The target is a Knr4/Smi1-like domain-containing protein from Actinoalloteichus.

Target sequence: MEVLTQWNRILQWSARYAPGTHAQLADGASRADIEAAERDLGFEVNPELRTWWSVCDGTREGRFAELFPPFYTPCGPAESVRSWLVSKTIWQDAWELPDTGRLAGSWAHGYHPRFVPIAFDGLGNHLVIDLRPGPRRGAVLEWDHELCHVEEPRWPSLAGLFSDVAQALETGSVIDHSRAWVDPDGQIDWQIGNWTETGSPGR

Starting nanobody, numbered sequentially along the chain: QVQLAESGGGLVQPGGSLRLSCSASGGTKNFYVMGWYRQAPGKQRELVASIDSFPVITTNYADSVKGRFTISRDNVEKRVYLEMNNLKPEDTAVYYCNAKRNDKDYWGQGTQVTVSS

Co-folded model of the target and the binder:
Amino acid sequence: MEVLTQWNRILQWSARYAPGTHAQLADGASRADIEAAERDLGFEVNPELRTWWSVCDGTREGRFAELFPPFYTPCGPAESVRSWLVSKTIWQDAWELPDTGRLAGSWAHGYHPRFVPIAFDGLGNHLVIDLRPGPRRGAVLEWDHELCHVEEPRWPSLAGLFSDVAQALETGSVIDHSRAWVDPDGQIDWQIGNWTETGSPGR
Amino acid sequence: QVQLAESGGGLVQPGGSLRLSCSASGGTKNFYVMGWYRQAPGKQRELVASIDSFPVITTNYADSVKGRFTISRDNVEKRVYLEMNNLKPEDTAVYYCNAKRNDKDYWGQGTQVTVSS
Repeated sequence: MEVLTQWNRILQWSARYAPGTHAQLADGASRADIEAAERDLGFEVNPELRTWWSVCDGTREGRFAELFPPFYTPCGPAESVRSWLVSKTIWQDAWELPDTGRLAGSWAHGYHPRFVPIAFDGLGNHLVIDLRPGPRRGAVLEWDHELCHVEEPRWPSLAGLFSDVAQALETGSVIDHSRAWVDPDGQIDWQIGNWTETGSPGR
Repeated sequence: QVQLAESGGGLVQPGGSLRLSCSASGGTKNFYVMGWYRQAPGKQRELVASIDSFPVITTNYADSVKGRFTISRDNVEKRVYLEMNNLKPEDTAVYYCNAKRNDKDYWGQGTQVTVSS
């Protein structure tokens, strides 16, 4: 599946060049753990996400592996559901607001029940998969805790996110205003800036 | 290498207030836990306050400072603060900033707090 092809680019690069980040990643979640998460959600996740969780159960015990710019660490199904349950309790009344769109990729107030967390920054923000119906189902959104709504997807899919990240890691290119840097402990440290405007080497 | 730098220590009279600040440099990384420890002469270093940011923000305080001290953090600027109110002579110690990430502990050099008349 395309998601695994692009994920493996990230794993290969990080194993070689960012072993401090790579070492934090957990092996895949069991089928039982994924099914338990789906029972708690009340719906099945899309096949792309299920496939990715089968090879990546996030990190262990709250560890950081900032694979996605600028600060996002992947999470597995159990941590996703814990985060989702908190968000559901806080935001469930917002889902009935009349301008919340029914289709994936449309406007949503608050934390929609079809937003499935897949990464966190430790600051209250998440990357989520939008599992509302429609042609953009499976899109990756950034949920910002200060804005408390979502307007547009950041990537069309997990595979799209992983492809862009892999490209940025492999070539040193800018993704979402960030460039990858690896610190002395072998950990990825995304540097935020206006790289194309500053005259700094775009190498 | 992450480096922690404390500031805000000094001499203060009993009942006074101080605000300690700790900044982290050497990257833009988040820390699982940041906190303050203190060590009085001849005593072991003890936790004063800590703030976890993952999976849920949780603060912890030593019983001796609860209600008088407040810890907070600024994850954007990678700083942690300790607001110390109603200071007592027993609070006299070197205060150390601590940050924890991925099996590593980072410590600052310490800042002296002295509470005396």

Every structure and outcome described here is a computational prediction, and none has been measured.

The first mutant, N102W, replaces a CDR3 asparagine that packs against target Q24 and hydrogen-bonds to Q187 and the F64 backbone. The change is predicted to be damaging. No reliable binding pose emerges, perhaps because the bulky indole cannot reproduce the small amide's hydrogen bonds.

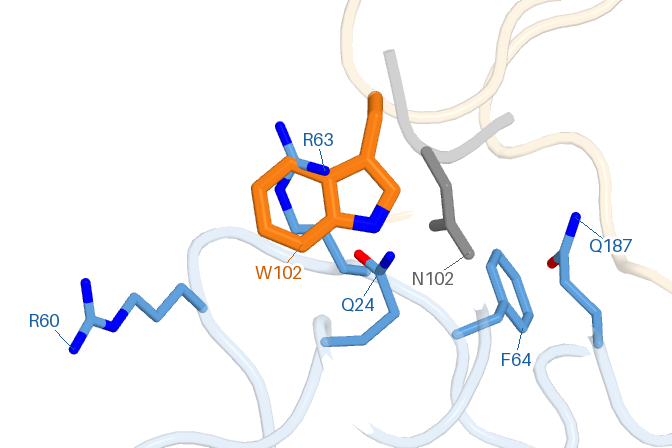
N102W laid onto the earlier pose near target Q24, F64 and Q187, with the old side chain gray, the new one orange and target residues blue. The close-ups each come from a single predicted structure, whose polar contacts are dashed; only those that persist from model to model count as bonds in the text.

Y32L alters a CDR1 tyrosine that rests on target F64. It is predicted to be tolerated, with no gain, and Y32 stays. The leucine only grazes target E61, G62 and F64, but new contacts from binder S53, P55 and N75 may compensate.

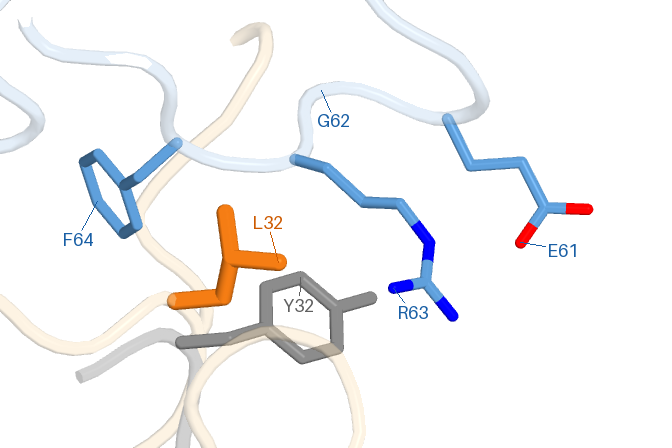
Y32L beside target E61, G62 and F64.

T28Q/N30T changes two CDR1 residues: T28 hydrogen-bonds to target D189, while N30 packs on F64 and bonds to the D121 backbone. Predicted affinity decreases, and the model cannot place the binder with confidence. Either hydrogen bond could depend on side-chain length and shape, but the two changes cannot be separated.

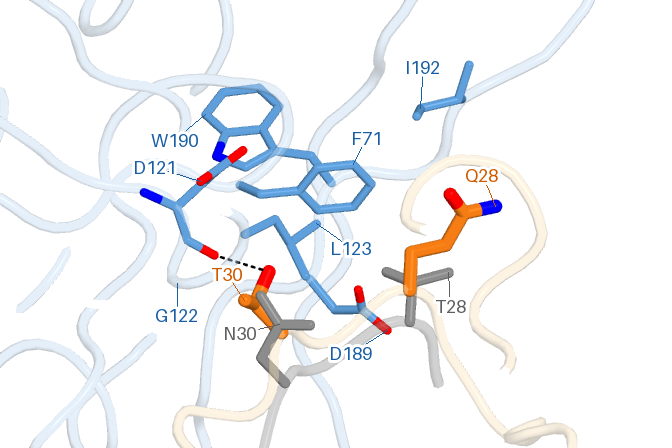
T28Q/N30T near target D121, L123 and D189.

N30P/K100E replaces the same asparagine along with a CDR3 lysine that has no stable target contact. The pair is predicted to be damaging and yields no dependable pose. Proline cannot donate a hydrogen bond to target D121, although the charge reversal may also contribute.

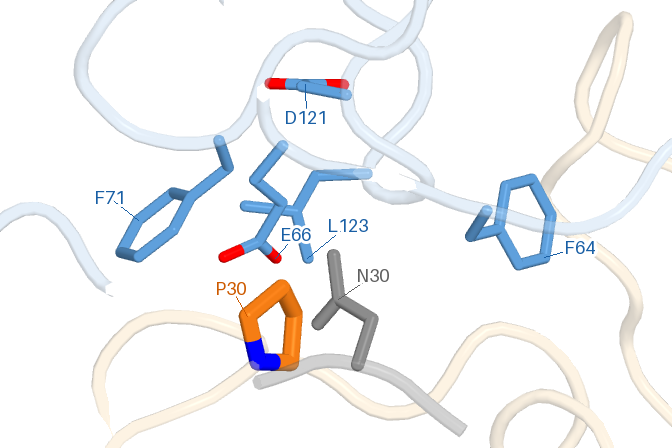
The N30P change near target F64, F71 and D121.

N30H changes only the asparagine that touches target F64 and D121. Predicted affinity decreases, and the pose is uncertain. Histidine can donate a hydrogen bond, but its larger ring probably fits this position less well.

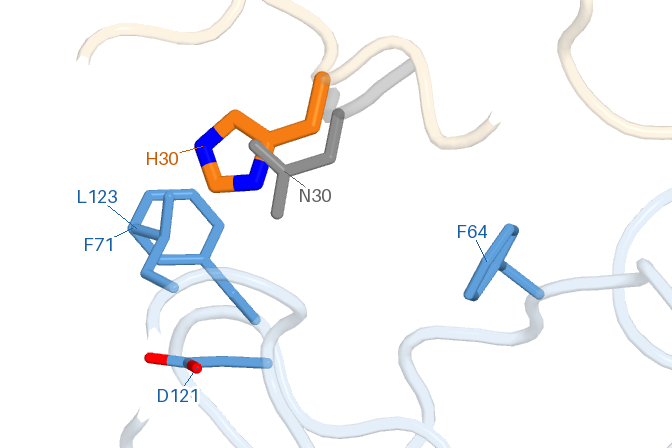
N30H near target F64, D121 and L123.

F31I replaces a CDR1 phenylalanine that only brushes target F64. The mutant is predicted to be damaging, with no trustworthy pose. So faint a contact does not explain the result, though the ring might support the loop's shape.

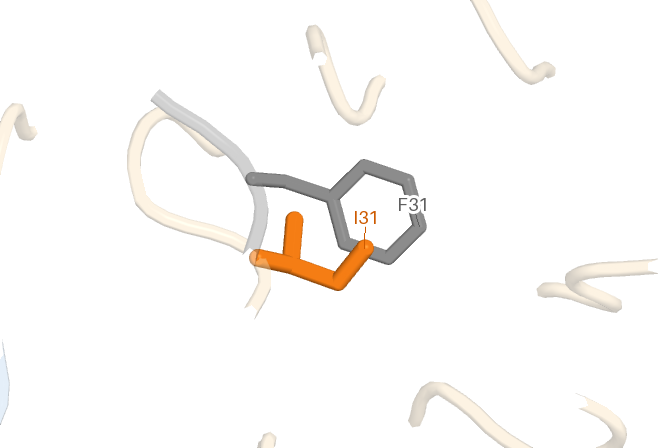
F31I, with no target residue close enough to draw.

In CDR3, K104D reverses the charge of a lysine that forms a salt bridge with target D185. This is predicted to be advantageous, and the mutant becomes the best design so far. The aspartate has no lasting target contact, but the pose shifts: binder N30 now packs on target F71, P55 on S83 and I57 on G124. Binder F54 leaves target G62, and R101 loses its bond to Q187. Giving up the salt bridge may let the nanobody settle into a better overall fit.

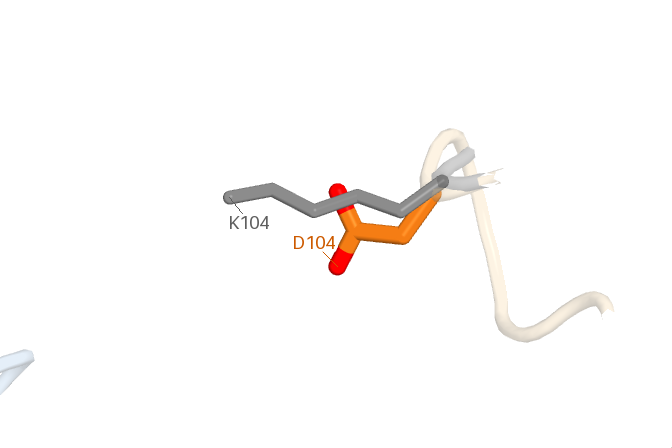
K104D with the old binder laid onto the new pose and no target residue close enough to draw.

P55F replaces a CDR2 proline that packs on target S83 and hydrogen-bonds through its backbone to H126. Predicted affinity increases, and the change is carried forward. The phenylalanine keeps that bond and lies against target E79, R82, S83 and F120, probably covering a surface too broad for proline. Binder F54 moves from target F120 to F64, while S53 gains a backbone bond to target G124 and V56 reaches I90.

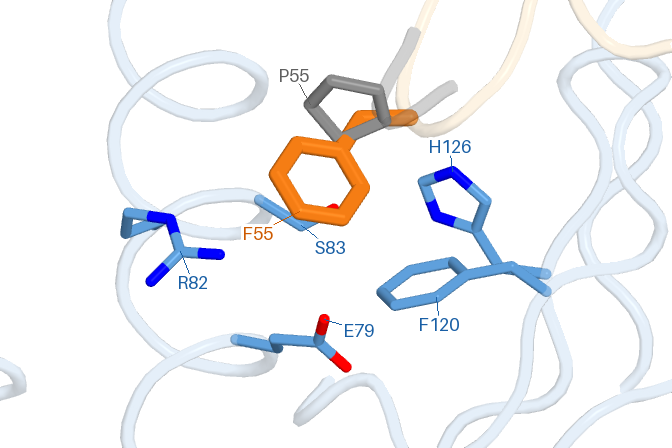
P55F among target E79, R82, S83, F120 and H126.

N30P is next made alone in this design, where N30 packs on target F71 and L123 and bonds to the D121 backbone. It is predicted to be damaging. Proline preserves both packing contacts but loses the hydrogen bond. Together with the histidine result, this suggests that the position needs a compact, well-placed donor.

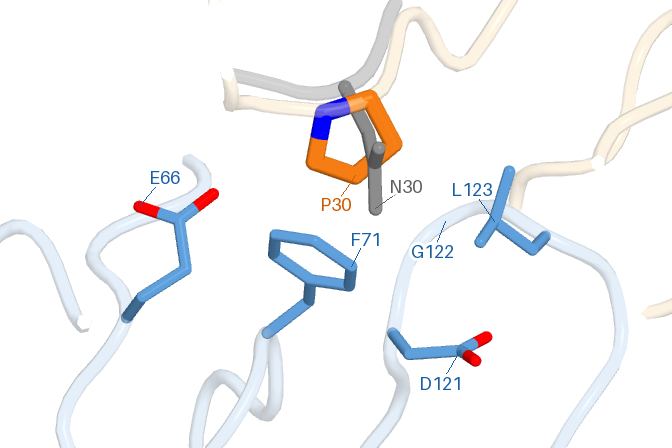
N30P beside target F71, D121 and L123.

F54R changes the CDR2 phenylalanine now resting on target F64. The mutant is predicted to be advantageous and becomes the best design so far. Arginine still packs on F64, and adds packing and a hydrogen bond at target G62 plus a salt bridge with E79. Its long stem and polar tip seem to suit this mixed surface, outweighing some packing lost by binder F55 and V56.

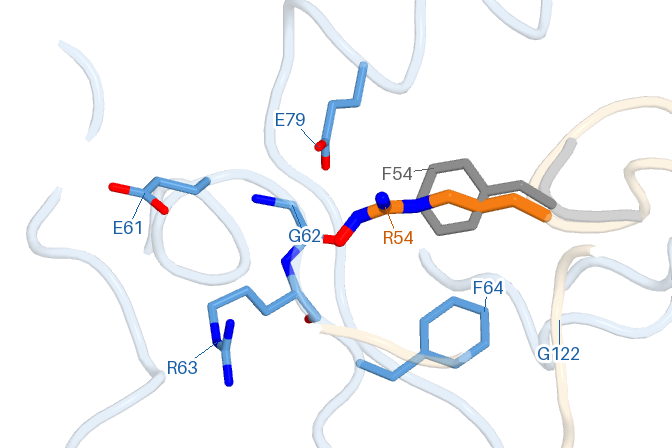
F54R near target G62, F64 and E79.

K29T shortens a CDR1 lysine that forms salt bridges with target E66 and D189 and bonds to the I188 backbone. Predicted affinity decreases sharply. Threonine makes no persistent contact, presumably lacking both the reach and the charge for this acidic patch.

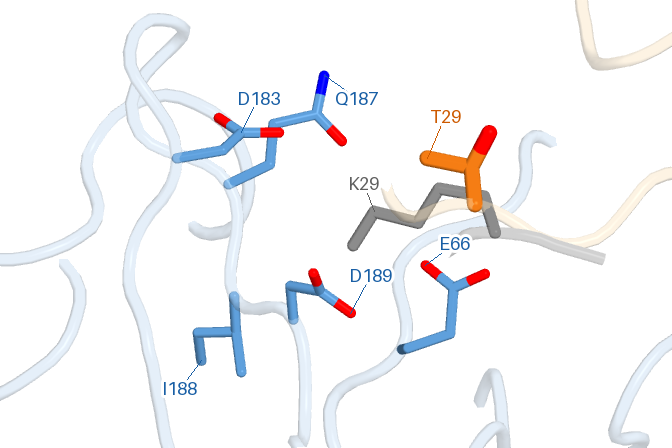
K29T facing target E66, D183, I188 and D189.

R101N replaces a CDR3 arginine that packs on target F64, bonds to its backbone and pairs with E66. The change is predicted to be damaging. Asparagine holds none of these contacts, probably because it is short and neutral, and binder K29 switches from target E66 to D183.

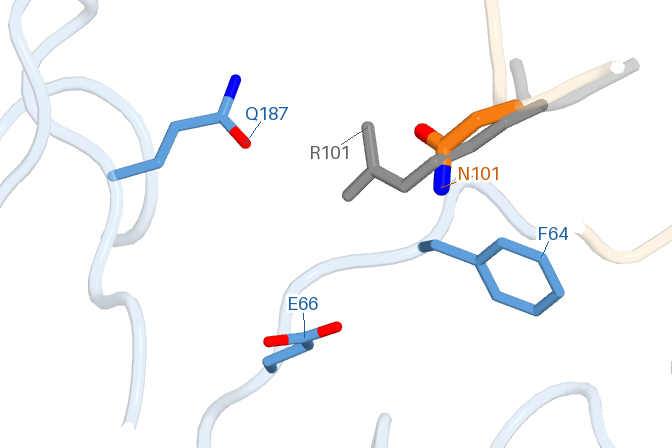
R101N near target F64, E66 and Q187.

K29R/I57V changes the lysine engaging target E66, I188 and D189, together with a CDR2 isoleucine that packs on target G124 and H145. Predicted affinity increases, and both changes are kept. R29 forms salt bridges with target E66 and D183, packs on E66 and D189, and bonds to the backbones of Q187 and I188. V57 retains only H145, and binder Y32 gains target G122. Arginine's extra hydrogen-bond donors are a plausible cause, but neither change is tested alone.

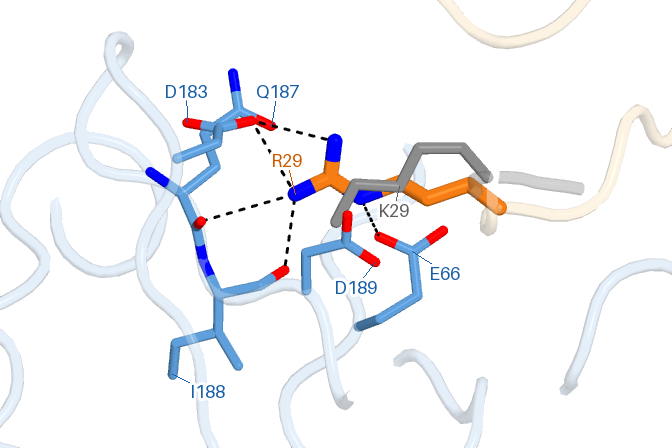
The K29R change among target E66, D183, Q187, I188 and D189.

R101Q replaces the arginine that bonds to the target F64 backbone and pairs with E66. It is predicted to be strongly damaging. Glutamine merely packs on target R63, the pose shifts, and binder T28 and R29 lose their hydrogen bonds to target Q187, I188 and D189. As with asparagine, a neutral amide appears unable to anchor the loop at E66.

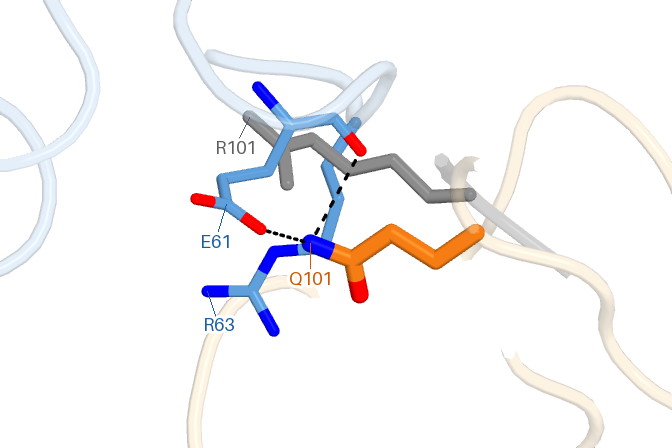
R101Q near target E61 and R63, with the old binder laid onto the new pose.

Y32A/R54Q alters two binder residues that pack on target F64, with Y32 also touching G122 and R54 bonding to the G62 backbone. Predicted affinity decreases greatly. A32 keeps F64 but loses G122, Q54 keeps the hydrogen bond but loses F64, and binder R101 no longer bonds to the F64 backbone. Thinner coverage around F64 may be responsible, though each change's share is unknown.

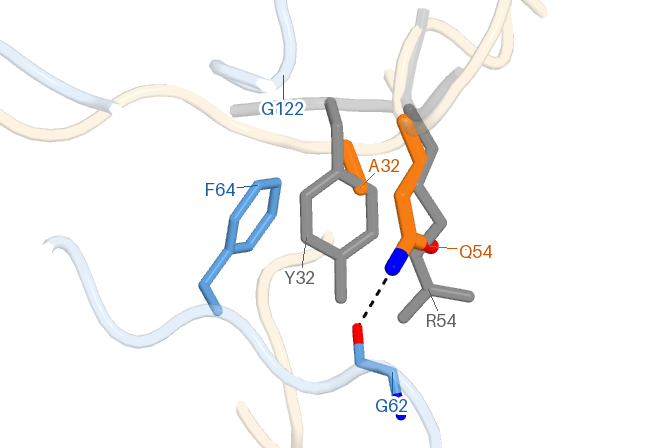
Y32A/R54Q around target G62, F64 and G122.

R29M replaces the arginine that pairs with target E66 and D183 and bonds to the Q187 and I188 backbones. The mutant is predicted to be severely damaging. Methionine retains only packing on target D189. Since both threonine and this long neutral side chain fare poorly, positive charge and hydrogen-bond donors seem to matter more than length alone.

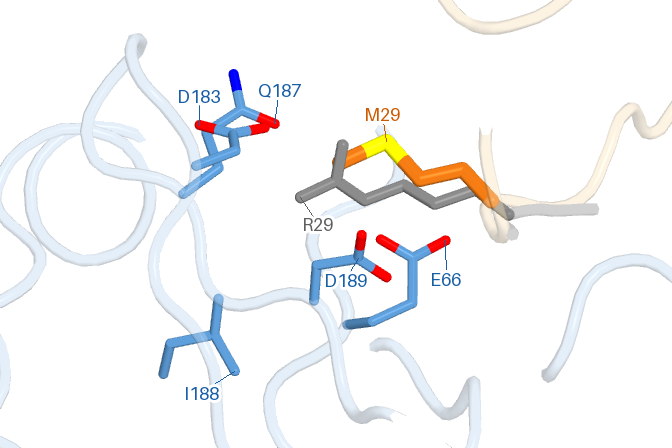
R29M facing target E66, D183, Q187 and D189.

R54L changes the arginine that packs on target F64 and bonds to the G62 backbone. Predicted affinity decreases. Leucine preserves the packing but cannot make the hydrogen bond, and binder R29 and Y32 also lose contacts. Like the original phenylalanine, it apparently satisfies only the hydrophobic part of this site.

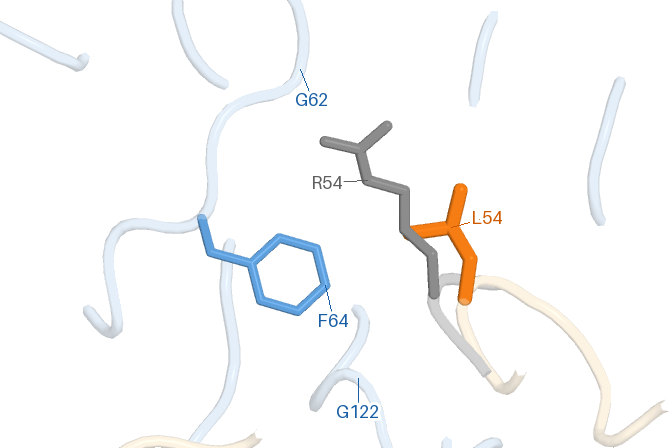
R54L beside target G62, F64 and G122.

The best design overall is K29R/F54R/P55F/I57V/K104D. It has a confidently modelled interface and is predicted to bind far better than the starting nanobody.

Final sequence: QVQLAESGGGLVQPGGSLRLSCSASGGTRNFYVMGWYRQAPGKQRELVASIDSRFVVTTNYADSVKGRFTISRDNVEKRVYLEMNNLKPEDTAVYYCNAKRNDDDYWGQGTQVTVSS

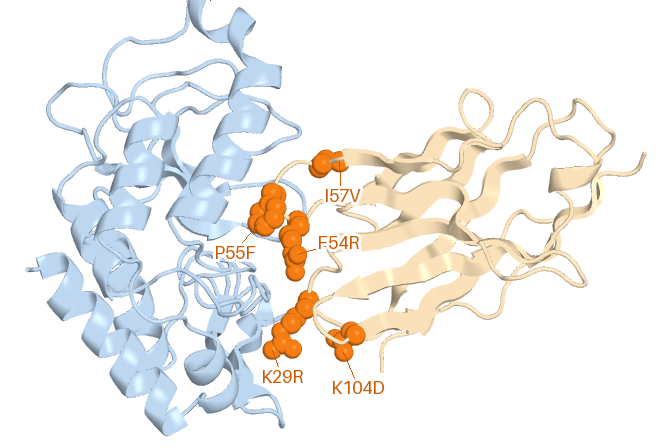
The final complex, with the target pale blue, the binder pale orange and side chains that differ from the start shown as orange spheres.

For this target, the predictions favor long, positively charged side chains at binder positions 29 and 101. R29 serves the acidic patch of target E66, D183 and D189, while R101 links E66 to the F64 backbone. Binder position 54 also favors arginine, which both packs on target F64 and bonds to G62, and position 55 favors a phenylalanine against target E79 and F120. Asparagines are preferred at binder positions 30 and 102, where they bond to the target backbone at D121 and F64. Position 104 does better with aspartate than lysine, even at the cost of a salt bridge. The predictions argue against neutral replacements at 29 and 101, purely hydrophobic residues at 54, proline or histidine at 30, isoleucine at 31, tryptophan at 102, and shrinking 32 and 54 together.